The target was liver-type fatty acid-binding protein from the pufferfish Takifugu rubripes, a small protein that carries lipids inside a barrel of beta strands. The binding site spanned its helices, the neighbouring strands and the loops between them.

Target sequence: MSFSGKYQQVSQENFEPFMKAIGLPDEVIQQVKELKSTSEIEQNGNDFKITITTGPKVTVNKFTIGKETEMDTITGEKIKTVFHLDGNKLKVSLKGIESVTELADPNTITMTLGDVVYKTTSKRM

The starting design was an 85-residue minibinder with three helices.

Starting sequence: MLQAILNMLALLLKMQRRIRRHLPRGASRRARRRAKRIVFRLFPRVVRGFTSPASDAEVEREADEAVEELDRKLVVVAATDEENN

Modelled complex:
Amino acid sequence: MSFSGKYQQVSQENFEPFMKAIGLPDEVIQQVKELKSTSEIEQNGNDFKITITTGPKVTVNKFTIGKETEMDTITGEKIKTVFHLDGNKLKVSLKGIESVTELADPNTITMTLGDVVYKTTSKRM
Amino acid sequence: MLQAILNMLALLLKMQRRIRRHLPRGASRRARRRAKRIVFRLFPRVVRGFTSPASDAEVEREADEAVEELDRKLVVVAATDEENN
């Protein structure tokens, strides 16, 4: 089973409720709600490199399943977490957000903060 | 999308920490509403960089400037609250 591939986001559910739960102002939510991302996942065993392109922005994250990973943020804060692989599900928790990426046809990414669940659907390109 | 959400959350949490630094638990509801309003005016300025061709360094500078401006405005909010209470 491999997550490797290129993926195009094609739909999303509960974007506005999720962003409101995070605390974002309505103006910000309107600025970003129509953005769609392209992802490239490169998997070699437990080692992952994920490149996400949203408009002109490109971000790259590298991690190894089960090992502590530091993720950079725009504030200079580094966030420590551990990525887990459970069958066809890639899981991580960041600042109270639970993220699950499920390898399926199509792929789904579900992000949960408290009672609010944000879901995106992506097709393999 | 996760990285963009993470960046937005990181900035928002940093700003909330600055509010807690300047406004103790006994601060009035009015002071807390003013602080929240200041954050909501500053936050969109930085987020524009997330969706523009601005470099990461430029967006980091915008974030730093917004936090510094927040600190300055919160000093005033706290001082006004102490005078009224």

All structures here were computed, and every change in binding reflects how a prediction model rated that variant's interface, not a measurement. Each round made substitutions in the template, meaning the best design up to that point.

Round 1 changed L to Y at position 6, in the binder's first helix, and predicted affinity decreased. The leucine had nestled among the target's M71, T73, I79 and L94, whereas the tyrosine variant could not be placed reliably. A larger ring with a polar tip may fit poorly in this mostly hydrophobic patch.

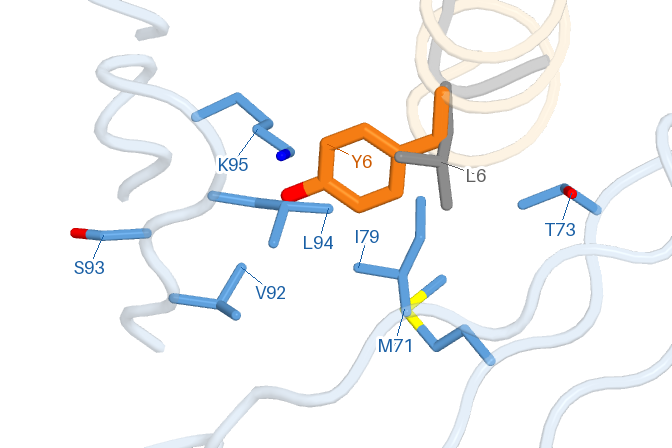
L to Y at position 6, with the old side chain in gray, the new one in orange and target residues, including M71, T73, I79 and L94, in blue. Each close-up shows one of several predicted models, with close polar atoms joined by dashes; the discussion ignores those that don't recur across predictions.

Round 2 paired P to N at position 44 with T to L at position 51, both in the second helix. Predicted affinity stayed about level. The asparagine traded proline's contact with target V28 for a hydrogen bond to E27, and the leucine reached target V32 as well as L35. Meanwhile, the first helix lost contact with target F18 and M111, possibly cancelling those gains.

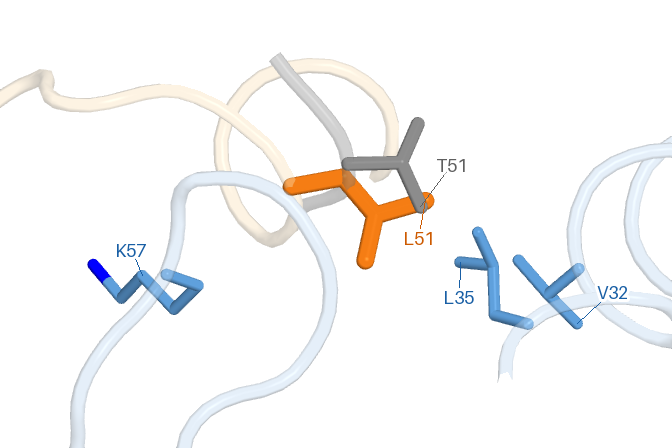
T to L at position 51, beside target V32, L35 and K57.

In round 3, L to W at position 12 in the first helix made little difference to predicted affinity. Leucine had rested against target I22 and G23, while tryptophan lay along G23 and P25. This loop apparently left room for a big ring without rewarding it.

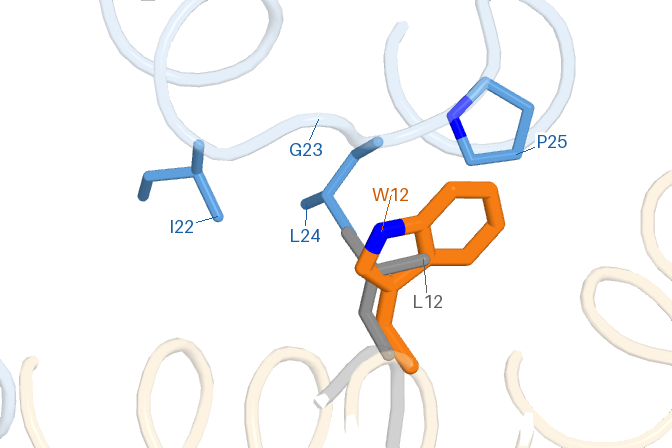
L to W at position 12, with target I22, G23, L24 and P25.

Round 4 changed P to D at position 53, in the loop after the second helix, and predicted affinity held steady. Aspartate made fuller contact with target P56, which the proline had only grazed. A carboxylate probably has little to gain from that nonpolar ring.

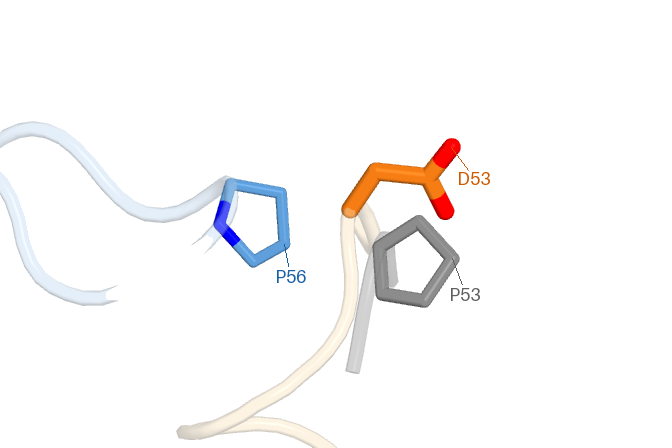
P to D at position 53, next to target P56.

Round 5 combined L to S at position 2, L to W at position 13 and V to H at position 47. Expected affinity was essentially unchanged. The small serine gave up leucine's hydrophobic contacts with target L94 and M111, although binder M1 took over at L94. The tryptophan found target K95, and the histidine, in the second helix, extended a contact with target V28 to Q31 and V32. Gains and losses may have balanced.

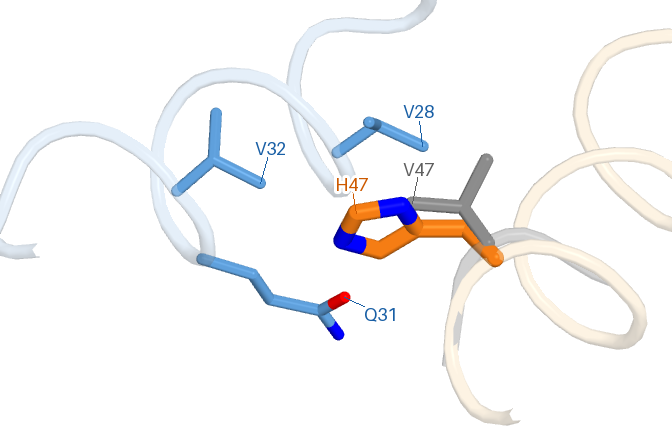
V to H at position 47, with target V28, Q31 and V32.

Round 6 tried L to Q at position 9 and F to W at position 40, with no real shift in predicted affinity. Glutamine stayed against target I22 but lost leucine's reach to K95 and I97. Tryptophan met target P25 just as phenylalanine had, one aromatic ring standing in for another.

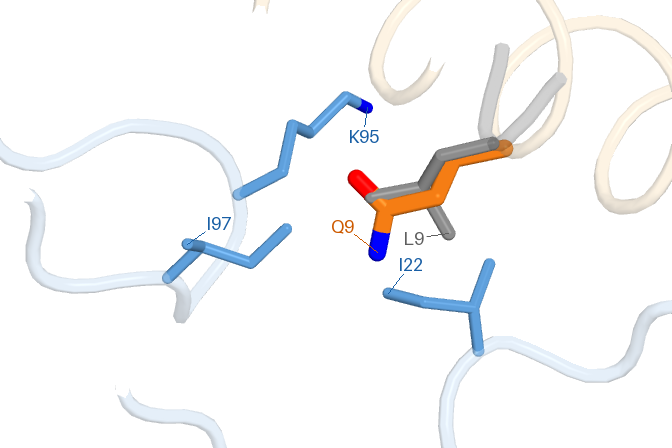
L to Q at position 9, near target I22, K95 and I97.

Round 7 brought L to I at position 2, A to S at position 10 and R to T at position 48. Predicted affinity hardly moved. Isoleucine kept target L94 but lost M111, and threonine, like arginine, only brushed target Q31. Serine retained alanine's contact with target T73 and added hydrogen bonds to T73, T75 and E77. Such bonds replace ones made with water, which may explain the lack of net benefit.

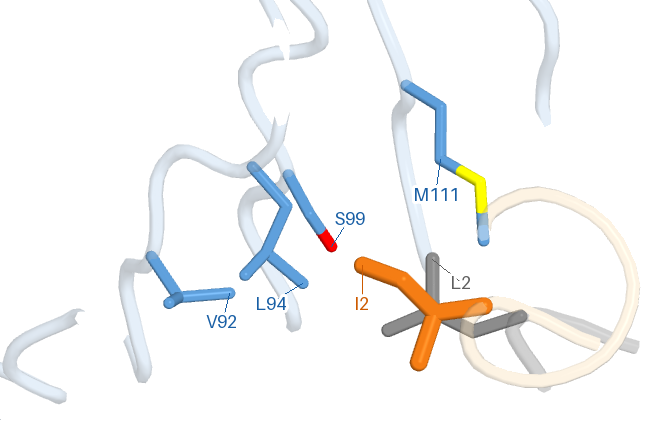
L to I at position 2, with target V92, L94, S99 and M111.

Round 8 made three substitutions: L to M at position 2, I to W at position 5 and S to W at position 55. Predicted affinity decreased sharply, and the model found no dependable arrangement for the complex. Binder L2 had touched target L94 and M111, I5 had fitted against target F18, M19 and M111, and the binder's loop residue S55 had only skimmed target K57. Crowding at position 5 is a plausible cause, but that substitution was never tested alone.

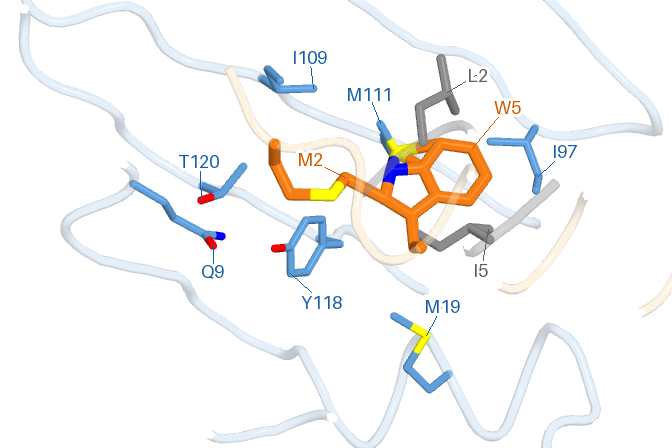
I to W at position 5 and L to M at position 2, among target residues including M19, I97, M111 and Y118.

In round 9, L to E at position 6 and F to M at position 40 were together expected to reduce affinity. Methionine preserved the contact with target P25. Glutamate remained beside target I79 and L94 and reached K95, but no longer met M71 or T73. Placing a charge among hydrophobic residues is costly, and together with round 1 this suggests that position 6 prefers a nonpolar side chain of about leucine's size.

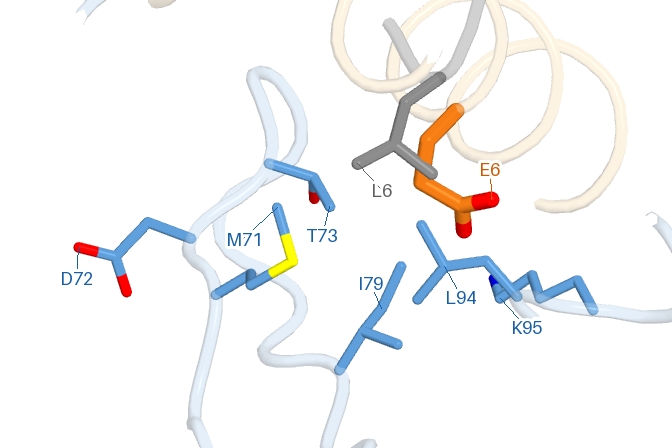
L to E at position 6, with target M71, T73, I79, L94 and K95.

Round 10 changed A to L at position 4 in the first helix, and predicted affinity increased. Alanine had made no consistent contact, while the longer leucine reached V32 on a target helix. The backbone of binder P44 also gained a hydrogen bond to target Q31. Covering more hydrophobic surface probably helped, and this variant became the template.

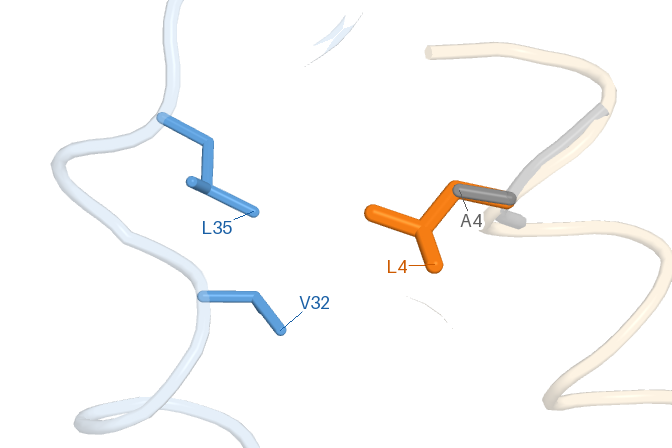
A to L at position 4, beside target V32 and L35.

Round 11 tested F to D at position 40, which left predicted affinity about where it was. Aspartate leaned on target P25 as phenylalanine had. Tolerance of such a different side chain suggests that the aromatic ring contributed little. The template kept its phenylalanine.

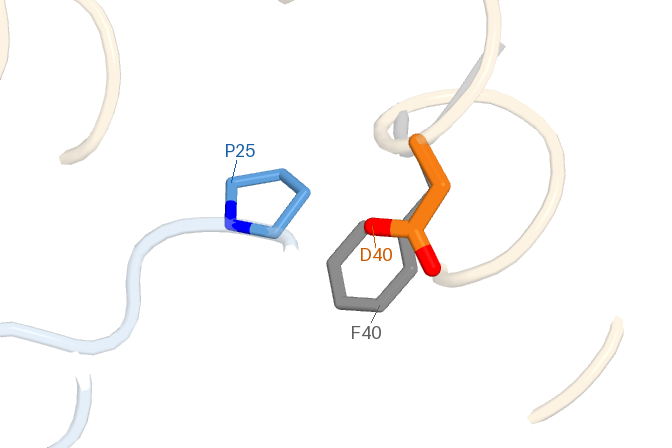
F to D at position 40, next to target P25.

Round 12 joined L to Y at position 4 with D to I at position 56, in the third helix. Predicted affinity was similar to the template's. Tyrosine exchanged target V32 for L35, T54 and K57, and hydrogen bonded to the T54 backbone. Isoleucine still touched target K57 but could not keep aspartate's salt bridge, so one substitution may have offset the other.

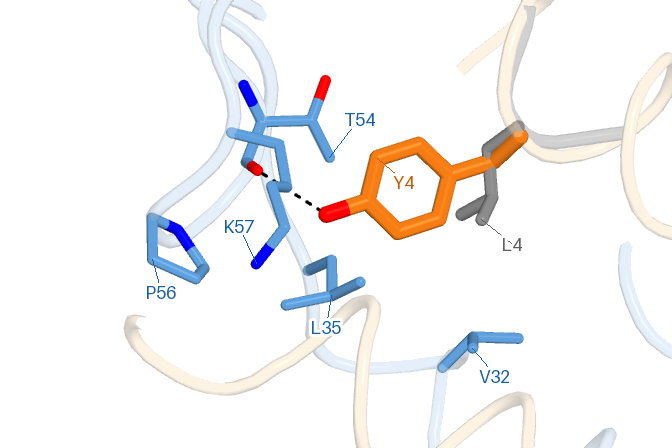
L to Y at position 4, with target V32, L35, T54 and K57.

Round 13 combined F to D at position 40, F to L at position 43 and E to M at position 60. The set was expected to enhance affinity, and all three entered the template. Aspartate stayed against target P25, while leucine kept P25 but gave up phenylalanine's contacts with target L24 and V28. In the third helix, methionine settled against target I74, which glutamate had scarcely reached. That hydrophobic pairing is an appealing explanation, since the aspartate alone had been neutral, but the effects of positions 43 and 60 were not separated.

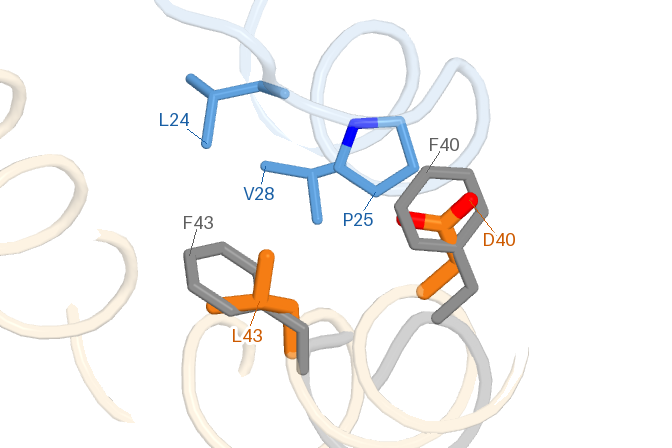
F to L at position 43 and F to D at position 40, near target L24, P25 and V28.

Round 14 changed L to R at position 13 and F to M at position 50, without appreciably altering predicted affinity. Leucine had been at the fringe of target K95, and arginine made only glancing contact with it and I22. Methionine took over phenylalanine's contact with target I74, suggesting that a ring was unnecessary there.

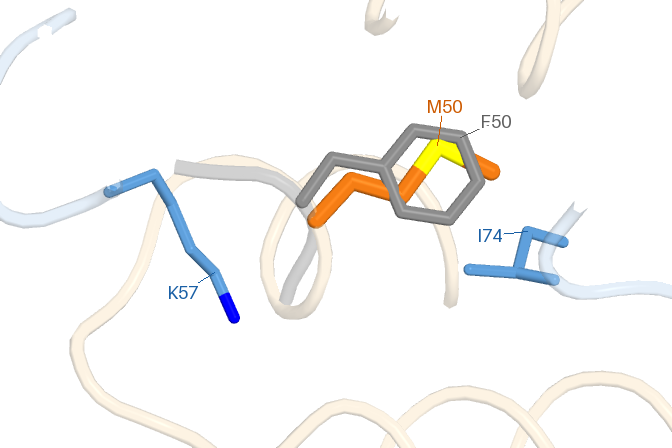
F to M at position 50, with target K57 and I74.

Round 15 introduced A to N at position 10, L to W at position 12 and M to S at position 60. A large decrease in predicted affinity followed. Asparagine kept alanine's contact with target T73 and hydrogen bonded to T73, T75, E77 and K95. Tryptophan shifted from target I22 toward L24 and bonded to the G23 backbone. Serine replaced methionine's hydrophobic contact with target I74 with a bond to its backbone.

Elsewhere, binder Q3 lost its hydrogen bond to the backbone of target D72, and binder L6 lost target M71. The new polar contacts may have been poor compensation for a disturbed fit, though no single substitution can be blamed.

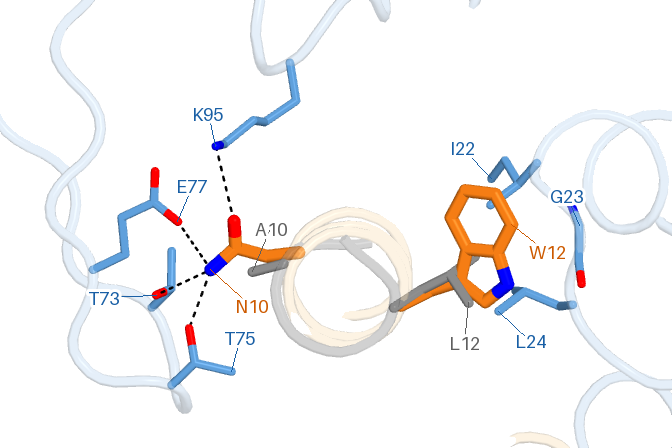
A to N at position 10 and L to W at position 12, with target residues including G23, L24, T73, T75, E77 and K95.

Round 16 paired L to V at position 12 with F to M at position 50. Predicted affinity increased slightly, and both were carried forward. Valine kept target I22 and G23, and methionine kept target I74. Binder L9 gained contact with target I22, while binder L4 lost target V32. The smaller valine may have let the first helix settle differently, but the contacts do not clearly explain the gain.

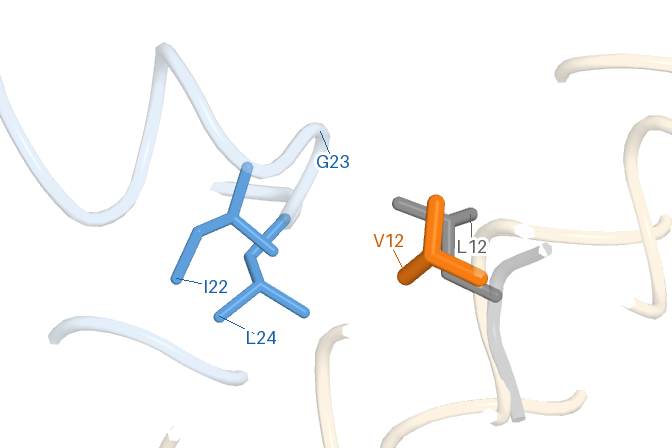
L to V at position 12, beside target I22, G23 and L24.

In round 17, L to E at position 11 and R to V at position 48 were expected to reduce affinity slightly. Leucine had lain against target T75, which glutamate hardly reached, and binder M50 lost target I74. Position 48 stayed marginal near target Q31, so lost packing along the target's loop seems the likelier cause.

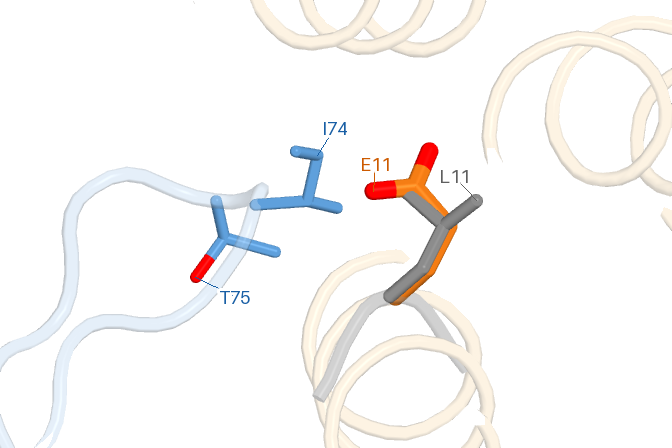
L to E at position 11, with target I74 and T75.

Round 18 combined L to F at position 2, A to L at position 10 and L to I at position 43. Predicted affinity remained much the same. Phenylalanine added target V92 to L94, S99 and M111, leucine reached beyond target T73 to I79 and K95, and isoleucine kept target P25. However, binder L6 lost target T73, I79 and K95, so the larger residue at position 10 seems to have taken over surface that was already covered.

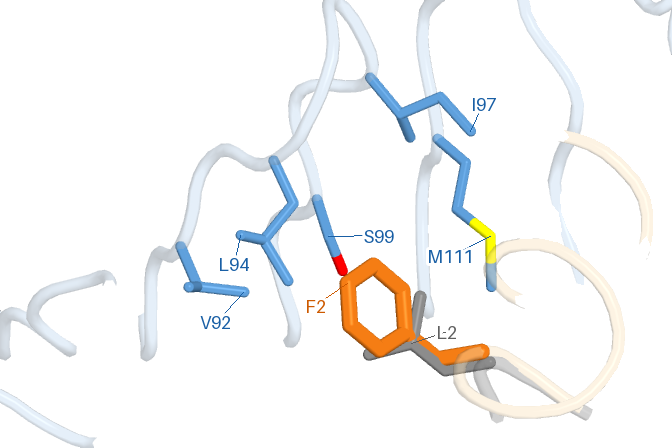
L to F at position 2, among target V92, L94, I97, S99 and M111.

The best design overall was the template from round 16, with predicted affinity far above that of the start. It carried A to L at position 4, L to V at position 12, F to D at position 40, F to L at position 43, F to M at position 50 and E to M at position 60.

Final sequence: MLQLILNMLALVLKMQRRIRRHLPRGASRRARRRAKRIVDRLLPRVVRGMTSPASDAEVMREADEAVEELDRKLVVVAATDEENN

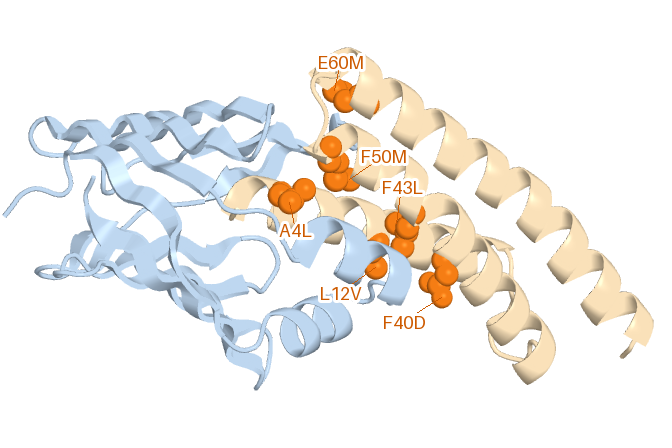
The whole final complex, with the target in pale blue, the binder in pale orange and side chains that differ from the start as orange spheres.

For this target, the predictions favored a largely hydrophobic first helix with moderately sized side chains. At its centre, binder I5 met target F18, M19, M111 and Y118, and binder L6 met target M71, T73, I79, L94 and K95. Binder Q3 and N7 supplied hydrogen bonds to the target backbone at D72 and I74. Leucine was preferred to alanine at position 4, although its contact with target V32 did not persist in the final model.

Around that centre, the favored design placed nonpolar side chains against the target's loops: binder L11 on target T75, binder V12 by target G23, and binder M50, V59 and M60 around target I74. Positions 2, 13 and 40 accepted quite varied chemistry. The predictions argued against tyrosine at position 6 and, less certainly because the substitutions came in groups, against glutamate at 6 or 11, tryptophan at 5, and asparagine at 10 combined with tryptophan at 12 and serine at 60. Extra side-chain hydrogen bonds brought no clear increase in predicted affinity, and keeping the hydrophobic fit intact appeared to matter more.